Designing a minibinder against ZapA

A tyrosine sits on a strand of ZapA, a cell division protein from Bacteroidota, offering a ring to lean on and a hydroxyl for hydrogen bonding. Around it, strands and helices form a largely nonpolar site with charged edges. The starting binder has 63 residues and meets this site with two helices.

Target sequence: MQNLIPINIIIGDRSYRIKIDAAEEETVRKMTKKLNDQIASYKSQYAGKDMQDYLAMVLLSFVSEQHSAPAAANDQSVNIDFQSLELLLDKALQLK

Starting binder sequence: MSDDDDESDERLLEFAKSKARKAKRNYRRAKRNGKLSRKSAIRTLFTPLISLSIIEKIKAKNS

Structure prediction before any mutation:
């Protein structure tokens, strides 16, 4: 039915399995590499921090880019299966 | 913006949870509408993954 493929991506030191449109694999892998390069850059600039601090810096930068990025009008629609990601988020948001 | 304390893992956790909840709401809105631009789809994918990584690192540290 769908042409979604499972891929594993690594963010920091954690691997995540996601399902994406095969046409988007290159873009997703390039973004993953970019994020991990940013983590390495922050580690070089701010020695002595923990991984969660570097991830937070990346998250802030990523969110900030959203409002300043040039708009790509009439961009193509894409298929990504967010259902398994939503389940992981629900588990992580449950506190004891 | 509260960046004057270096030992605010609790604030990082709240920040990451807030971004994760927002990403989940955006995902559900996008699924209902049936289309996302490539840029929006990438952000909807990676924002929650980064947030999840932060949450998991803090929880593992505190366990």
């Amino acid at each position: 039915m769908q042409n979604l493929i499972p891929i594993n991506i690594i963010i920091g030191d954690r691997s995540y399995r996601i399902k994406i449109d095969a046409a988007e694999e290159e873009t997703v892998r390039k973004m993953t590499k970019k994020l991990n390069d940013q983590i390495a850059s922050y580690k070089s600039q701010y020695a002595g921090k923990d991984m969660q601090d570097y991830l937070a810096m990346v998250l802030l930068s990523f969110v900030s880019e959203q409002h300043s990025a040039p708009a790509a009008a009439n961009d193509q629609s894409v298929n990504i299966d967010f259902q398994s990601l939503e389940l992981l988020l629900d588990k992580a948001l449950q506190l004891k | 913006m509260s960046d004057d304390d270096d030992e605010s893992d609790e604030r990082l956790l709240e920040f990451a949870k807030s971004k994760a909840r927002k990403a989940k709401r955006n995902y559900r809105r996008a699924k209902r509408n049936g289309k996302l631009s490539r840029k929006s789809a990438i952000r909807t994918l990676f924002t929650p993954l980064i947030s999840l990584s932060i949450i998991e690192k803090i929880k593992a540290k505190n366990s």

All structures and outcomes here are computed predictions, not measurements. Each variant is made from the template, meaning the best design so far, and is compared with it. Changes are always in the binder.

1. Before L49N goes on the order sheet, is it predicted to hurt binding? Yes, badly, and the template stays. L49, in the binder's second helix, rests against the target's I11, Y16 and L85. With asparagine, the complex can no longer be modelled reliably. A polar amide is probably costly to bury among these side chains, which offer little to replace the water it gives up.

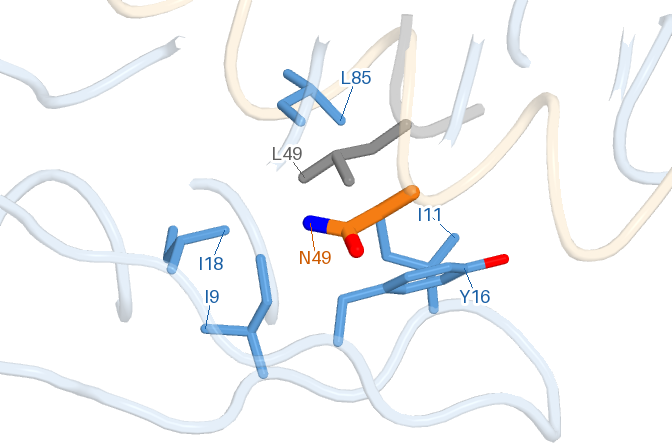
L49N laid onto the earlier design's pose near target I11, Y16 and L85, with the old side chain gray, the new one orange and target residues blue. These views use one predicted model apiece and draw its polar contacts as dashes; the text goes by what most predictions agree on, which may be fewer bonds.

2. True or false: E56T weakens predicted binding. True, by a wide margin, so it is dropped. E56, further along the second helix, forms a salt bridge with target R14 and a hydrogen bond with target Y16. The variant has no dependable placement on the target. Threonine is short and uncharged, and probably cannot serve both partners as glutamate does.

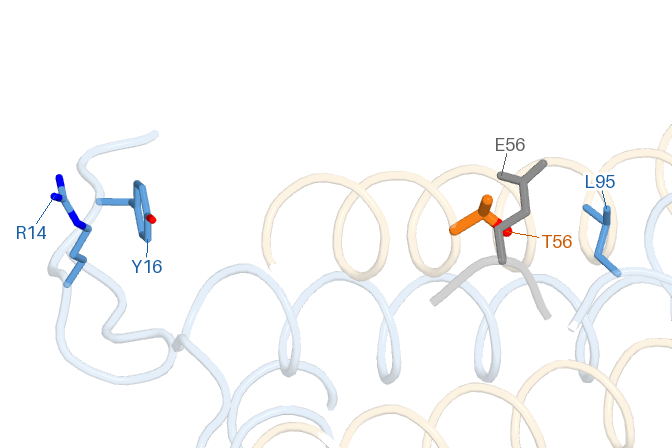
E56T beside target R14, Y16 and L95.

3. Would K57T make a stronger or a weaker candidate? Stronger, the prediction says, and it becomes the template. K57, in the second helix, pairs with target D13 and touches target M51. Threonine gives up the salt bridge but keeps M51 and adds target Q52. Nearby, binder S53 loses a hydrogen bond to target Y16 and gains one to the backbone of target I11. The compact side chain may let this stretch seat better.

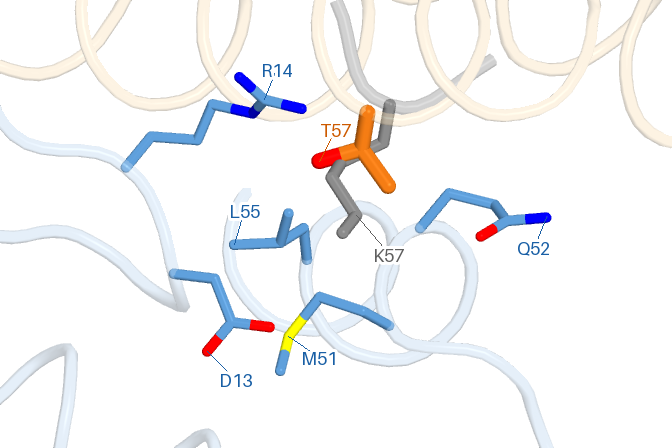
K57T beside target D13, M51 and Q52.

4. What would you expect from F46M? Expect weaker binding, so the template is kept. F46, in the second helix, fills a pocket lined by the target's I9, I11, V28, M31, T32, L35 and F62. Of these, methionine reaches only M31 and F62. In this template, the slim, flexible chain seems to fill the pocket less well than the ring.

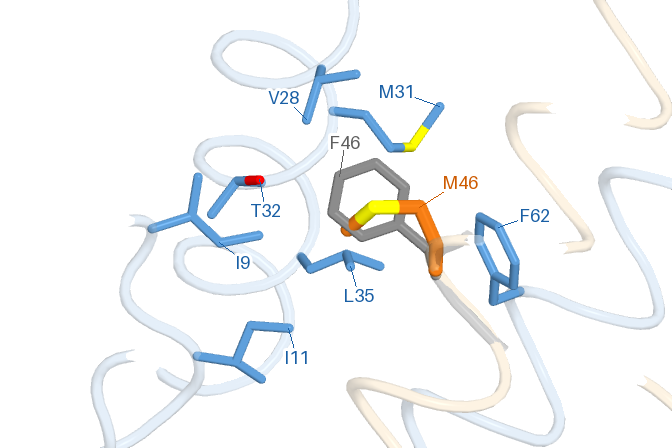
F46M among target I9, I11, V28, M31, T32, L35 and F62.

5. Before R38M is ordered, is it expected to hurt binding? Yes, severely, and it is left behind. R38, near the start of the second helix, lies against target E24 and forms a salt bridge with it. With methionine, no trustworthy binding arrangement emerges. The side chain is still long but has no charge, which suggests that the ion pair helps anchor this end of the helix.

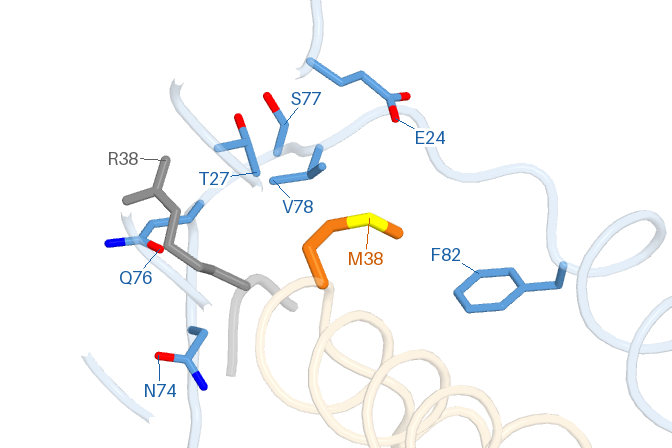
R38M near target E24, T27 and V78.

6. True or false: F46Y makes a weaker binder in the model. True, and the template stands. Tyrosine keeps phenylalanine's contacts with target M31, T32, L35 and F62, and adds hydrogen bonds to target T32 and the backbone of target V28. However, it loses touch with I9 and I11 on the target's strand. The new bonds apparently do not repay burying a hydroxyl and disturbing the nonpolar fit.

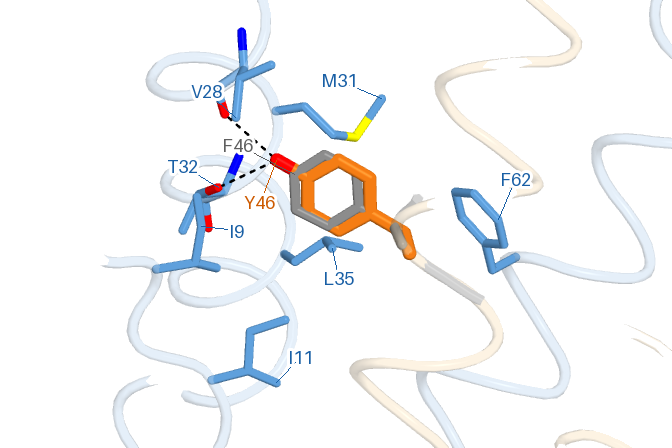
F46Y among target I9, I11, V28, T32 and F62.

7. Would L49I be a stronger or a weaker candidate? Neither; it is predicted to be about equivalent, and leucine stays. Isoleucine holds on to target I11, Y16 and L85, though it misses target I9 and I18, which leucine reaches in this template. Taken with L49N, this suggests that nonpolar character matters more here than exact shape.

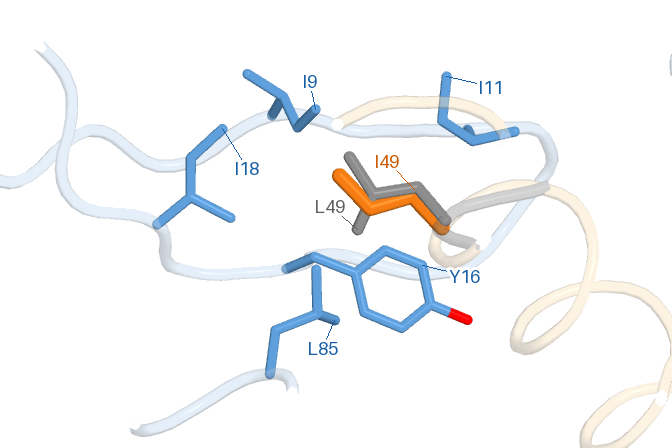
L49I among target I9, I11, Y16, I18 and L85.

8. What would you expect if L12I/F46M/K59D/A60E were applied together? Expect stronger binding, probably, and all four enter the template. In the first helix, binder I12 keeps target Q52 and D53 and adds A56. Binder M46 touches target M31, T32, L35 and F62, less than phenylalanine covers but more than methionine manages in variant 4. Late in the second helix, D59 trades a hydrogen bond to the backbone of target A92 for contact with target L95. Binder E60 forms a salt bridge with target R14, which alanine only grazes. No single change can take the credit, and F46M, unfavorable alone, may simply be carried by the others.

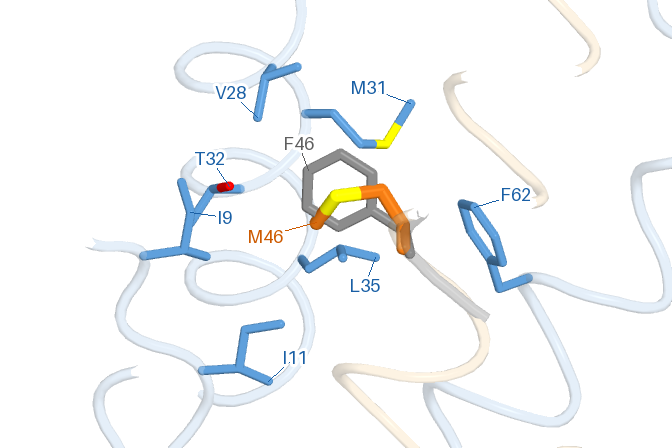
F46M, one change in this variant, among target M31, T32, L35 and F62.

9. Before L52Q is ordered, is it predicted to hurt binding? Yes, binding suffers in the model, so leucine remains. L52, in the second helix, nestles against target Y16, L88 and L89, with a backbone hydrogen bond to Y16. Glutamine still touches Y16 and L88 and picks up target A92, but loses L89 and the hydrogen bond. Its polar tip is probably a poor match for this leucine-rich patch.

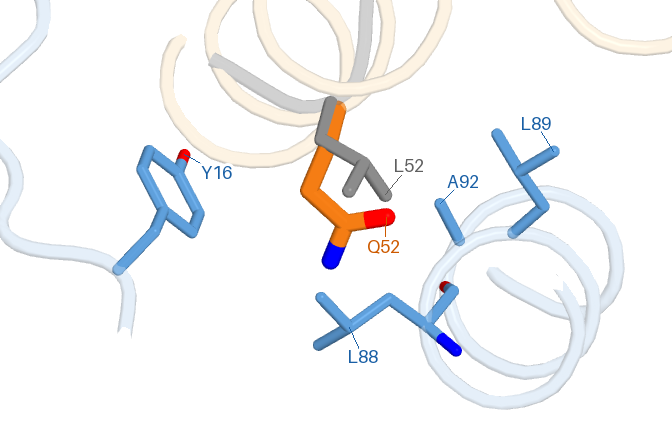
L52Q beside target Y16, L88, L89 and A92.

10. True or false: F15V lowers predicted affinity. True, sharply, and the template is unchanged. F15 reaches from the binder's first helix to cover target L59 and L60. With valine, the model cannot settle on a convincing complex. Valine is nonpolar too, but is likely too short to span the gap, and it is less suited to a helix.

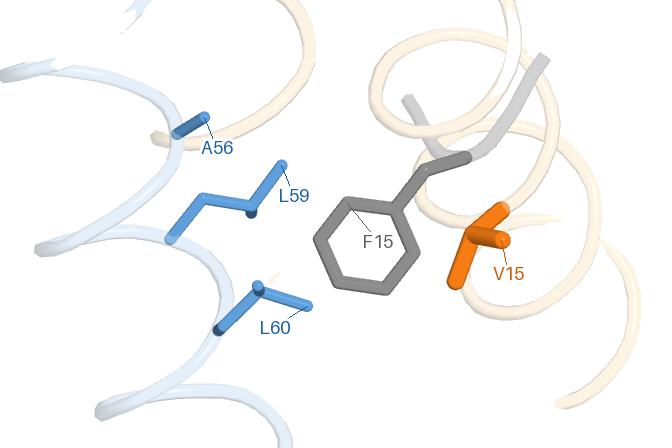
F15V beside target A56, L59 and L60.

11. Would S8R give a stronger or a weaker candidate? Stronger, by prediction, and it is carried forward. S8, early in the first helix, hardly reaches target D53, whereas arginine forms a salt bridge with it. The binder's own D9 is also near that aspartate, so a positive charge plausibly helps by easing repulsion as well.

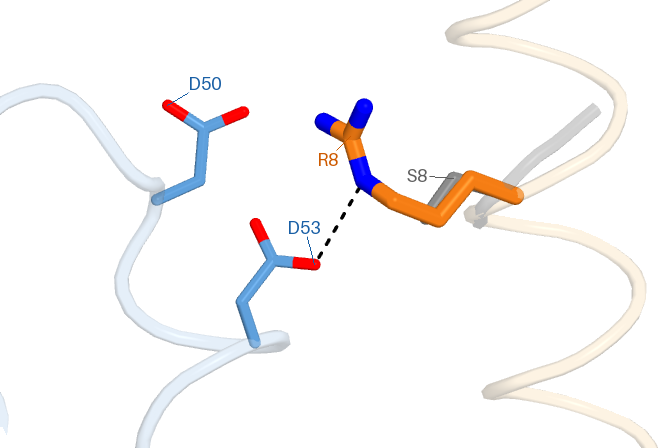
S8R near target D50 and D53.

12. What would you expect from K19E? Expect weaker binding, and lysine is retained. K19, in the first helix, lies along target L59 and V63, and glutamate touches the same residues. These contacts do not explain the decline. Elsewhere, binder K24 loses target L89 and binder Y27 loses target E86, so the charge reversal may act indirectly.

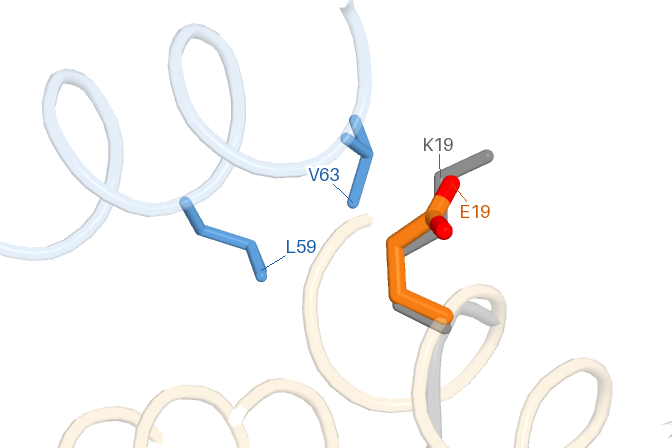
K19E beside target L59 and V63.

13. Before P48A is ordered, is it expected to hurt binding? No, it is predicted to help, and it joins the template. Proline and alanine both touch target L85 and L89, so the local contacts offer no explanation. Position 48 lies within the second helix, where proline cannot donate a backbone hydrogen bond. Alanine may allow a more regular helix, and binder M46 does gain contact with target L35.

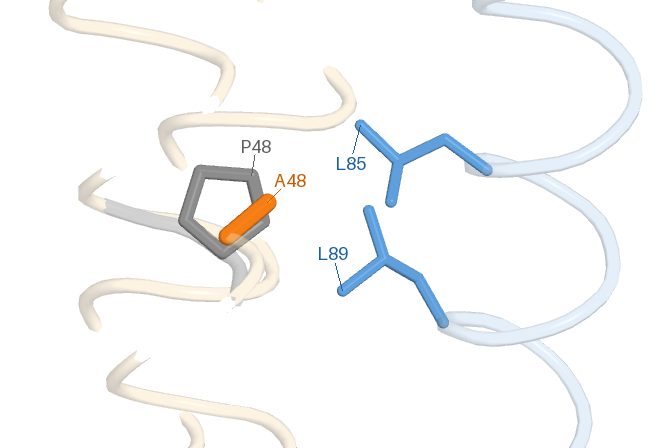
P48A beside target L85 and L89.

14. True or false: K17R weakens predicted binding. False; it barely shifts, and the template keeps lysine. From the first helix, either residue lies against target L93 and hydrogen bonds to the backbone of target L95. Both are long and positively charged, and they appear to do the same job.

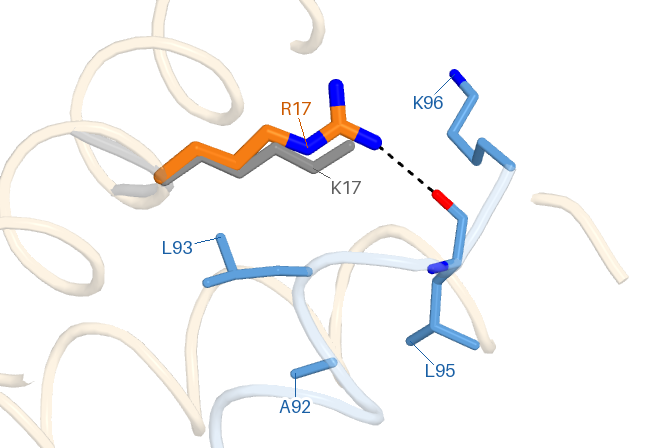
K17R near target L93 and L95.

15. Would S53K be a stronger or a weaker candidate? Weaker, the model suggests, so it is set aside. S53, in the second helix, sits close to the target's strands, hydrogen bonding to the backbone of I11 and, through its own backbone, to Y16. Lysine touches target I11, Y16 and L55 and gains a salt bridge with target D13, but loses both hydrogen bonds. A small polar residue seems to fit this close approach better.

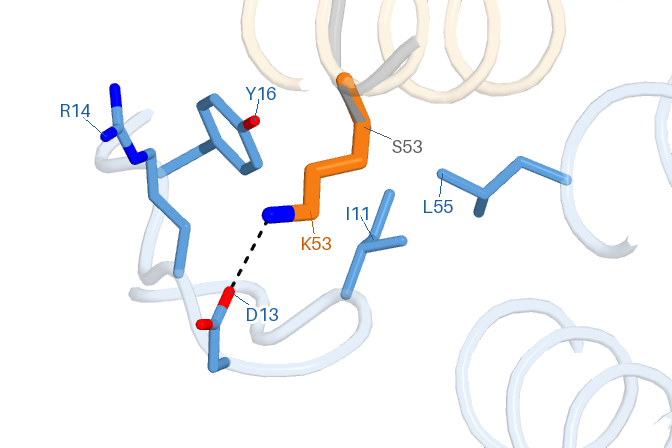
S53K among target I11, D13, Y16 and L55.

16. What would you expect from A20P/I42M/I50E/D59E? Expect much weaker binding, and none of these changes is kept. In the template, binder A20 touches target L93, and binder I42 meets target T27 and M31. Binder I50 sits against target L35, L59 and F62, while binder D59 touches target L95. The variant yields no reliable complex. A proline in the first helix and a charge buried at position 50 are the likeliest causes, but neither is tested alone.

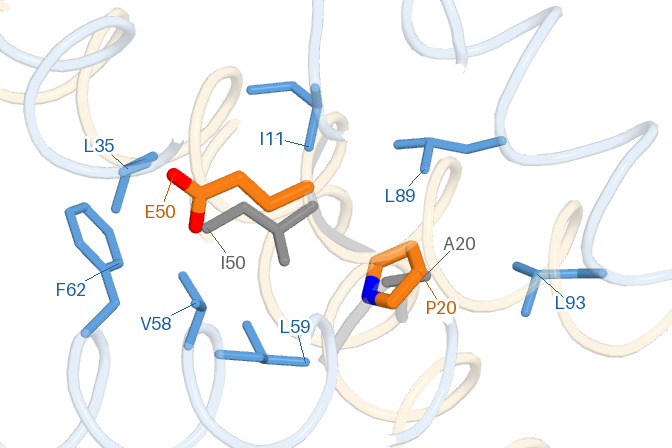
I50E and A20P laid onto the earlier design's pose, with target L35, L59, F62 and L93.

17. Before F15Y/E56N/E60F/K61A is ordered, is it predicted to hurt binding? Yes, greatly, so the template stays. Binder Y15 covers target L59 and L60, as phenylalanine does. In the second helix, N56 stays against target R14 but loses glutamate's contact and hydrogen bond with target Y16. Binder F60 gives up the salt bridge to R14, and binder A61 the one to target D50. Losing these polar links together is a plausible cause, though the blame cannot be divided.

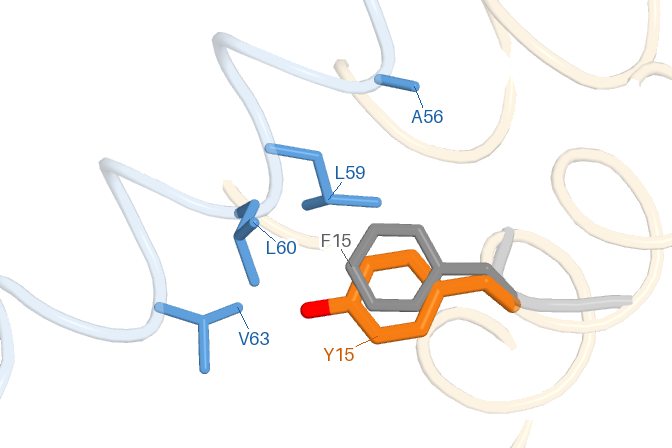
F15Y, one change in this variant, beside target L59, L60 and V63.

The best design is variant 13, which differs from the start by S8R/L12I/F46M/P48A/K57T/K59D/A60E. Its interface is modelled with confidence, and its predicted binding is far better than that of the starting binder.

Final binder sequence: MSDDDDERDERILEFAKSKARKAKRNYRRAKRNGKLSRKSAIRTLMTALISLSIIETIDEKNS

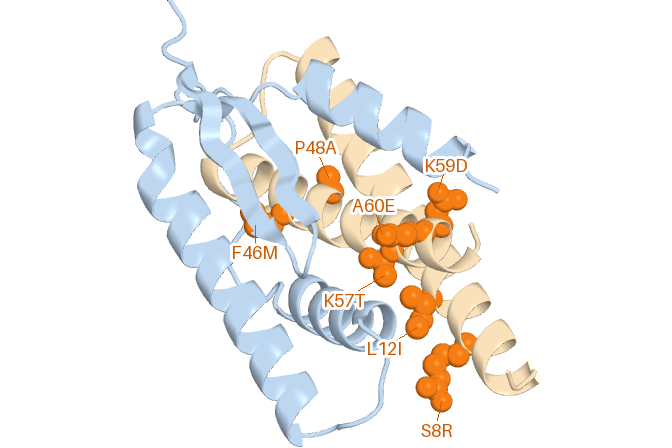
The whole final complex, with the target pale blue, the binder pale orange and the side chains that differ from the start as orange spheres.

For this target, the predictions favor a second helix with a nonpolar face, using leucine or isoleucine at binder position 49 and leucine at 52 around target Y16. Binder I50 belongs to the same face, though it is never changed alone. At 46, phenylalanine beats methionine and tyrosine in single changes, even though the final design carries methionine. The first helix needs a large side chain such as phenylalanine at 15, over target L59 and L60.

At the edges, the predictions favor matched charges: binder R38 against target E24, binder R8 against target D53, and binder E56 beside target R14 and Y16. Binder E60 and K61 add further salt bridges, with support only from combined changes. Small residues do well at binder positions 48 (alanine), 53 (serine) and 57 (threonine), while 17 accepts lysine or arginine.

The predictions argue against polar groups on the nonpolar face, proline within the helices, a short side chain at 15, glutamate at 19, and loss of the charges at 38 and 56. A new salt bridge or hydrogen bond is no guarantee of better predicted binding when it displaces a close fit.